# Interface edits in a nanobody against acyl-CoA thioester hydrolase

Target, acyl-CoA thioester hydrolase: MDEDPRGEITIQALAMPADTNANGDIFGGWLVSQMDLAAGILAKKISKGRAVTVAINSMSFLRPVHVGDLISCHVKLLKIGNTSMDIAVEVWTENLATGNKSCVTKGTFIFVAIDENGKSRKIQRQE

Starting nanobody, numbered sequentially along its chain: EVQLVESGGGLVQPGGSLRLSCAASGFTFPISVEGWFRQAPGQEREFVALIRVSDGAADYSDSARGRFTISRDNAKNTVYLQMNSLKPEDTGVYFCAAITPRSPTSPLLQIYWGQGTQVTVSS

Predicted complex (target, then binder):
């Protein structure tokens, strides 16, 4: 079984024209929001509860995303603390017309597990 | 079984019009987005138009904007592409695409393609 070194695909989305800026380029904020959602899914799974983004580090926008591209967000856990999770996110595009794939964005998202009152919560470890 | 069946292609003179149809059947999950792509001889396939099924929001490539209109008949599960003011550079095979969730709980998508319909614009 081959494990993807980029991490597990967690979100796929089609870049829609509504997500473009005035010049027709996909808005970087939309892309970051997809990455945050993907990392949050993993953070929620690991911490078995609510988690929130507290920091975004090492963000690199490598290539543009075009309308009609299928983006895939790959996530993997880099580090886990008492309340925190460092999650690597890579965004890859597939051009649906040609099948060409490329890495377009990378970043590290820091999540903290929280309770129902929004206060930090210790992450339960299962051995 | 999932099917996307395009029709409506043909030969037309420059300045003419065609209406393409794509009938969808056999989908287990609701289609979220449909679209049209085209491929000219010797060229890569390119985006033409997309429509979001939930609200009818549509958008177009620069070459299609102002000339082509995508629409959907939800009762017939059919998407259309009205092509006006056709030019020789519009010649190619037009493919319908449909996008669904892979499962009710998955954020992952599945893309389906039709077989294509030929559009030829020449004098």
């Amino acid at each position: 079984m081959d494990e993807d070194p980029r991490g597990e695909i967690t979100i796929q989305a089609l870049a829609m024209p509504a997500d473009t800026n005035a010049n027709g380029d996909i808005f970087g904020g939309w892309l970051v929001s997809q990455m945050d959602l993907a990392a949050g899914i993993l953070a929620k799974k690991i911490s078995k509860g609510r988690a929130v983004t507290v920091a975004i580090n090492s963000m690199s926008f490598l290539r543009p995303v075009h309308v009609g591209d299928l983006i895939s967000c790959h996530v993997k856990l880099l580090k886990i603390g008492n309340t925190s999770m460092d999650i690597a996110v890579e965004v890859w595009t597939e051009n649906l017309a040609t099948g060409n794939k490329s890495c377009v964005t990378k970043g590290t998202f820091i999540f903290v597990a929280i309770d129902e009152n929004g206060k930090s919560r210790k992450i339960q470890r299962q051995e | 079984e999932v099917q996307l069946v395009e029709s409506g292609g043909g030969l037309v003179q420059p300045g003419g019009s065609l209406r393409l149809s794509c009938a969808a059947s056999g989908f287990t999950f609701p289609i979220s987005v449909e679209g049209w792509f085209r491929q000219a001889p010797g060229q890569e396939r390119e985006f033409v138009a997309l429509i979001r099924v939930s609200d009818g929001a549509a958008d177009y490539s620069d070459s299609a904007r102002g000339r082509f209109t995508i629409s959907r008949d939800n009762a017939k599960n059919t998407v259309y592409l009205q092509m006006n003011s056709l030019k020789p550079e519009d010649t190619g095979v037009y493919f319908c695409a449909a996008i669904t969730p892979r499962s009710p709980t998955s954020p992952l998508l599945q893309i389906y393609w039709g077989q294509g319909t030929q559009v030829t614009v020449s004098s």

All structures and binding outcomes were computed, with no affinity measurements behind them.

## CDR3 and the target strand around I11

The first mutant combined P107->L and I111->T in the binder's CDR3 loop, and its predicted affinity was far lower than that of the starting design. P107 had rested against target I11, and I111 against target L96. The mutant could not be placed reliably, so neither edit could be singled out.

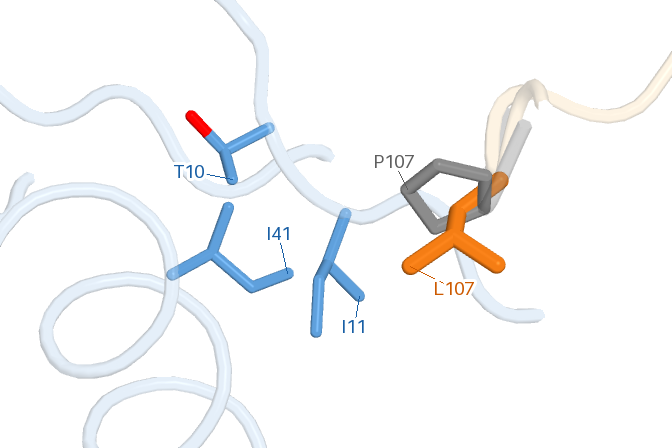
P107->L overlaid on the earlier pose near target T10, I11 and I41, with the old side chain gray, the new one orange and target residues blue. Throughout, dashed lines are the polar contacts of just the one model drawn; the text follows the consensus of the predictions, so the two can differ.

Pairing F29->G with P107->G was predicted to be harmful. F29, in CDR1, had no stable target contact, whereas P107 had met target I11. No convincing pose emerged, and the glycines may have made both loops too flexible.

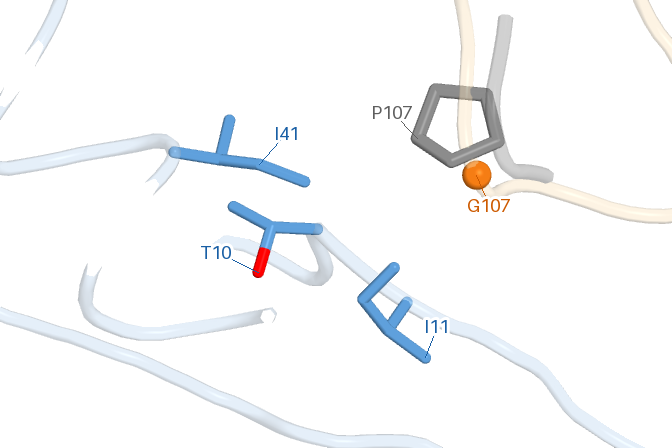
P107->G beside target T10, I11 and I41.

The CDR3 edits L108->I and L109->Q lowered predicted affinity. L108 had lain along target I9 to Q12, while L109 had contacted target Q12 and A13 and made a backbone hydrogen bond to Q12. The new pose was uncertain, but altered branching and added polarity may have spoiled the fit to this strand.

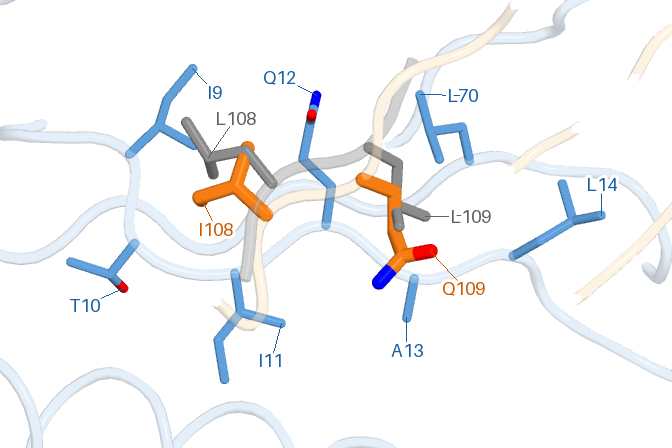
L108->I and L109->Q with target I9 to L14 and L70.

P107->N with L109->H was predicted to be very damaging. Nonpolar side chains that had met target I11, Q12 and A13 became polar, which plausibly made them costlier to bury, although no dependable pose showed this.

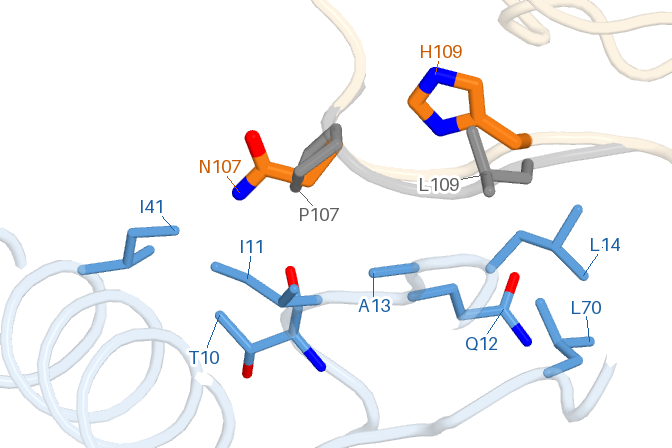
P107->N and L109->H overlaid on the earlier pose, with target T10 to L14, I41 and L70.

With R102->K and I111->V, both in CDR3, predicted affinity was higher. R102 had grazed target Q12, whereas the lysine made no lasting contact, and the shorter valine only brushed target L96. These lighter contacts did not explain the gain. The mutant replaced the starting sequence as the best design so far.

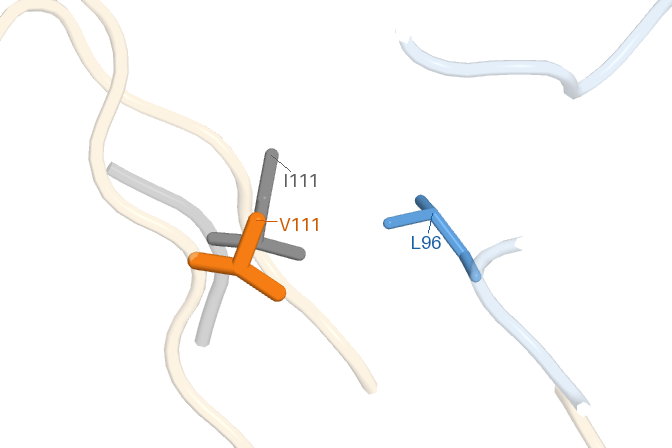
I111->V beside target L96.

## The CDR loops and target residues I9 to A18

In CDR2, I51->N and R52->F gave far lower predicted affinity than the best design so far. Both original residues had lightly touched target M16, and R52 also reached target A18. Such marginal contacts hardly accounted for the loss, and the pose was unresolved; removing a hydrophobic residue at 51 may have disturbed the nanobody's own packing.

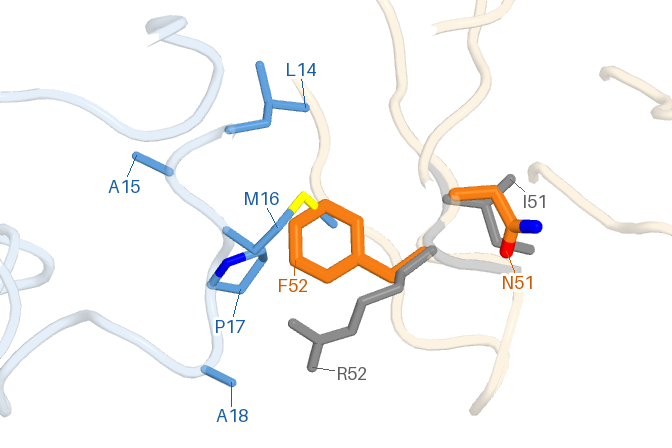
I51->N and R52->F overlaid on the earlier pose, with target L14 to A18.

The next mutant, carrying I99->T and L108->I in CDR3, had much lower predicted affinity and no reliable placement. Threonine offered less nonpolar surface where I99 had met target L14. Isoleucine, which branches closer to the backbone than leucine, may also have fitted poorly along target I9 to Q12.

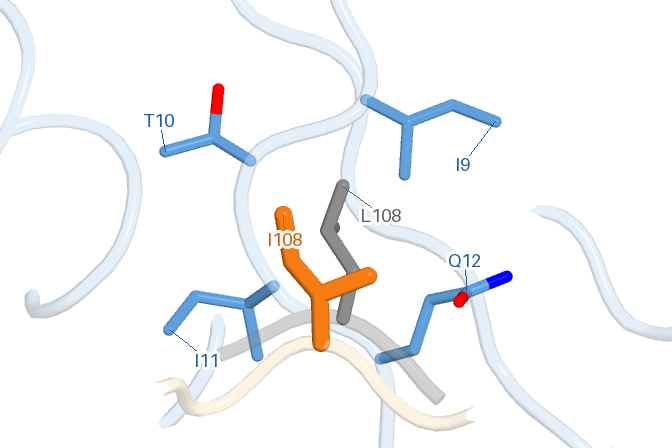
L108->I overlaid on the earlier pose beside target I9 to Q12.

A58->S together with L109->R was predicted to be harmful. In CDR2, serine retained alanine's faint contact with target P17. Arginine kept the contact and backbone hydrogen bond with target Q12 but lost target A13, suggesting that the leucine side chain contributed something the backbone could not supply.

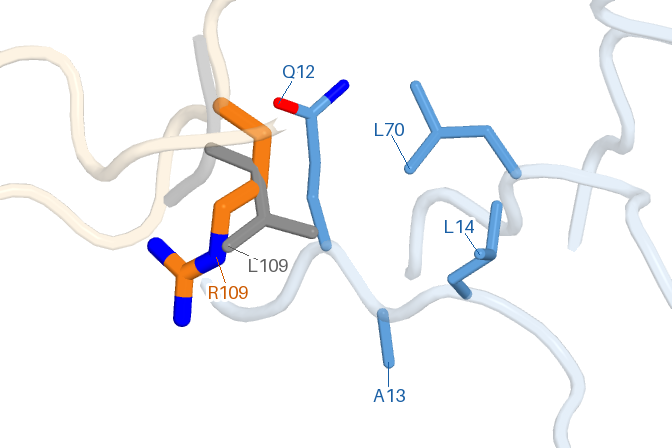
L109->R with target Q12, A13, L14 and L70.

Combining V33->H in CDR1 with P107->L was predicted to be advantageous, and both edits were carried forward. In the preceding design V33 had contacted target L14; histidine reached both L14 and M16, and binder L50 regained contact with M16. L107 preserved proline's contact with target I11 and its backbone-to-backbone hydrogen bond with target Q12. Better coverage of the methionine was a plausible explanation, though neither edit was isolated. The result also cast suspicion on I111->T in the first mutant.

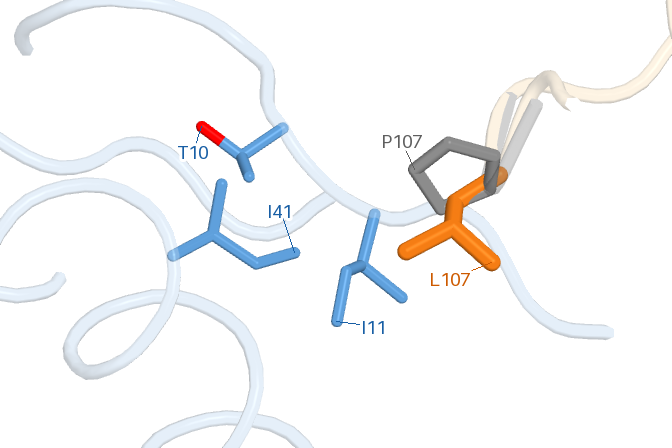
P107->L with target T10, I11 and I41.

Predicted affinity was far lower after K102->I and L108->Y. K102 had made no persistent contact, whereas L108 had spanned target I9 to Q12. The aromatic ring may have been too bulky there, but the mutant's position was too uncertain to tell.

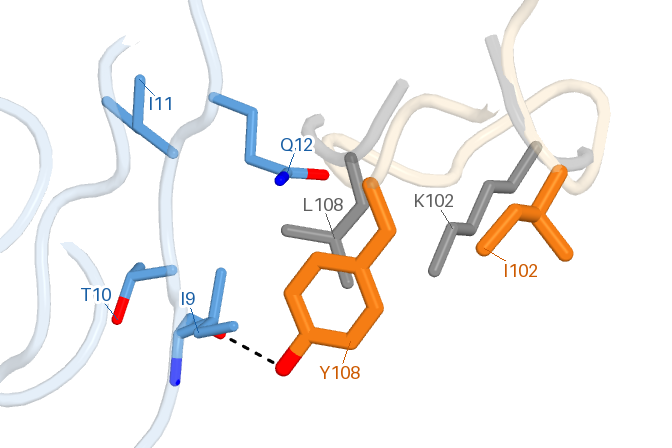
L108->Y and K102->I with target I9 to Q12.

The double edit L108->I and L109->I was predicted to be severely damaging. The leucines had together covered target I9 to A13 and L70, and their replacements yielded no trustworthy pose. Because hydrophobicity was essentially unchanged, side-chain shape probably mattered at one or both positions.

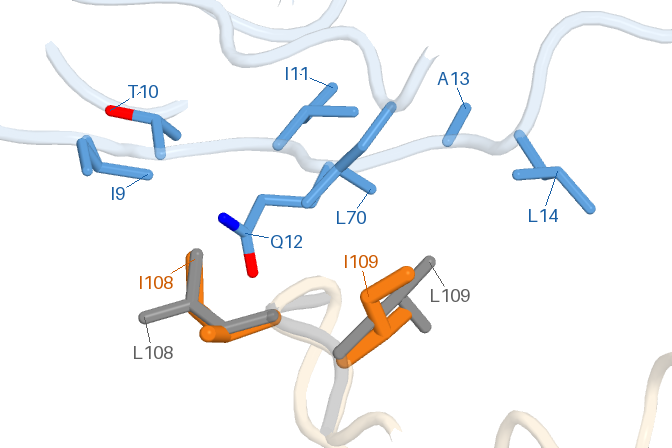
L108->I and L109->I with target I9 to L14 and L70.

L108->M with L109->G left predicted affinity much lower, and the binding geometry unsettled. Methionine offered a more flexible chain to target I9 to Q12, while glycine removed the side chain beside target Q12, A13 and L70. Either could have loosened the loop's hold.

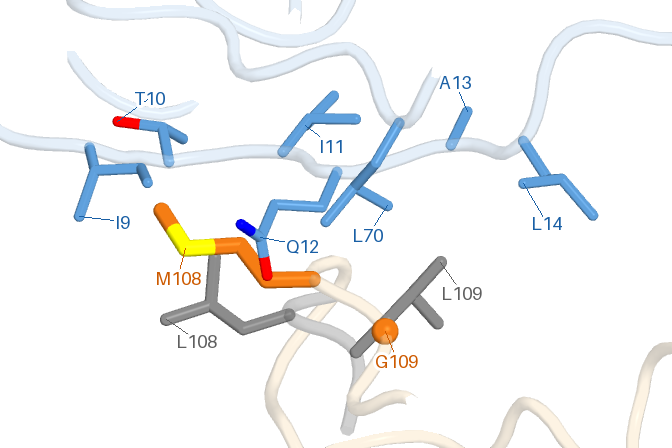
L108->M and L109->G overlaid on the earlier pose, with target I9 to L14 and L70.

Introducing L50->W in CDR2 alongside L109->N was predicted to be very harmful. L50 had sat against target L14 and M16, where tryptophan may have been too large, and asparagine was presumably a poorer partner for target A13 and L70. The new contacts could not be established.

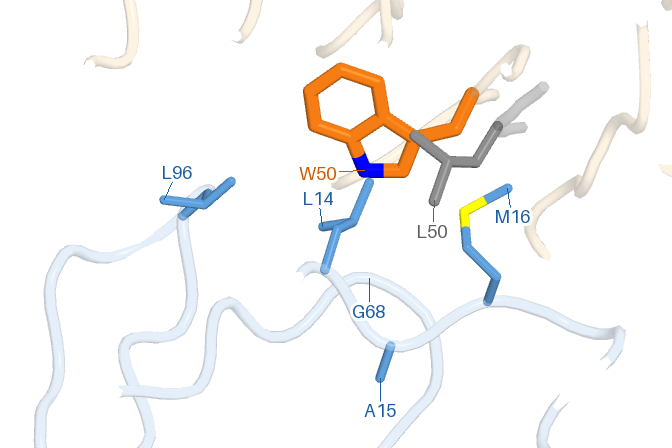
L50->W with target L14, A15, M16, G68 and L96.

## The rim and the central hydrophobic surface

S32->L in CDR1 and the reversion K102->R produced higher predicted affinity, making this the best design so far. Neither serine nor leucine at 32 made steady contact, and arginine merely restored a glancing contact with target Q12. The contacts left the improvement largely unexplained.

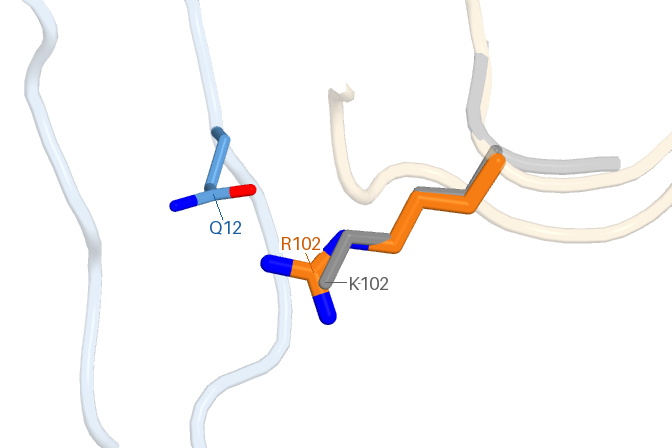
K102->R beside target Q12.

For D59->S with L108->H, predicted affinity was far lower. D59, in CDR2, had leaned on target P17 and V67, which serine might not reach, and the polar histidine ring may have matched target I9 to Q12 less well than leucine. No credible pose distinguished these possibilities.

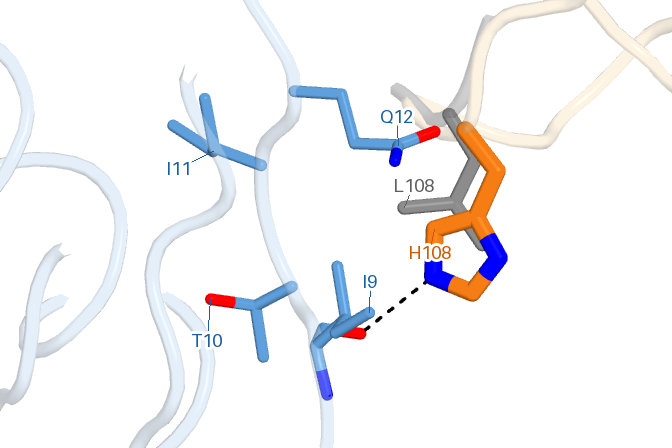
L108->H with target I9 to Q12.

H33->F and V111->T were together predicted to be highly damaging. H33 had covered target L14 and M16, and V111 had skimmed target L70 and L96; their replacements could not be located with confidence. Both mutants containing T111 fared badly, hinting that a hydroxyl was unsuited to this nonpolar spot, although the larger ring at 33 could also have been responsible.

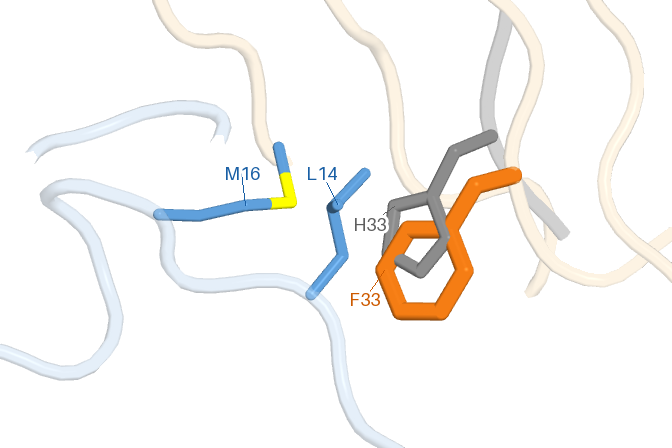
H33->F beside target L14 and M16.

The mutant bearing L50->Y and V111->L had much lower predicted affinity. Tyrosine kept the contacts with target L14 and M16, added P17, V67 and G68, and hydrogen-bonded to the target backbone at A15 and G68. L111 still brushed target L96 but no longer L70. The richer contacts at 50 did not explain the loss, which may have reflected strain from either larger side chain.

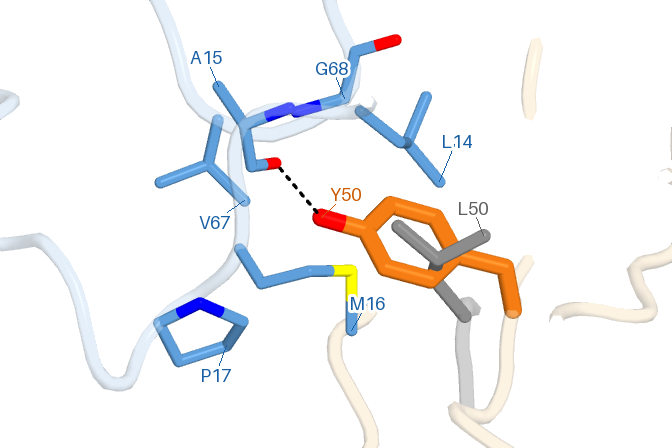
L50->Y with target L14 to P17, V67 and G68.

## The interface as a whole

The best design overall carried S32->L, V33->H, P107->L and I111->V. Its predicted affinity was far higher than that of the starting nanobody, and its interface was modelled with moderate confidence.

Final sequence: EVQLVESGGGLVQPGGSLRLSCAASGFTFPILHEGWFRQAPGQEREFVALIRVSDGAADYSDSARGRFTISRDNAKNTVYLQMNSLKPEDTGVYFCAAITPRSPTSLLLQVYWGQGTQVTVSS

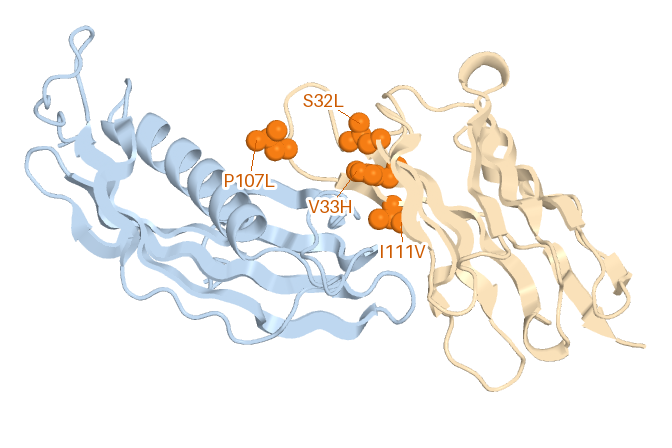
The final complex, with the target pale blue, the binder pale orange and side chains that differ from the start as orange spheres.

The predictions favored a nonpolar CDR3 segment at 107 to 109, lying along target I9 to A13 and making backbone hydrogen bonds to Q12. Leucine suited all three positions. Every mutant that replaced L108 or L109 fared worse, even with isoleucine, although neither position was edited alone.

Over target L14 and M16, the favored binder residues were of moderate size: histidine at 33 and leucine at 50, with isoleucine at 99 also meeting L14. Binder D59 covered target P17 and V67, and the unedited framework residues F37, E44, R45 and W113 met target L96 to T98. Valine was accommodated at binder position 111.

On the evidence of these paired edits, the predictions argued against large aromatics at binder positions 50 and 108, glycine or polar residues at 107 and 109, and threonine at 99 and 111. They favored a close, largely nonpolar fit over simply adding contacts.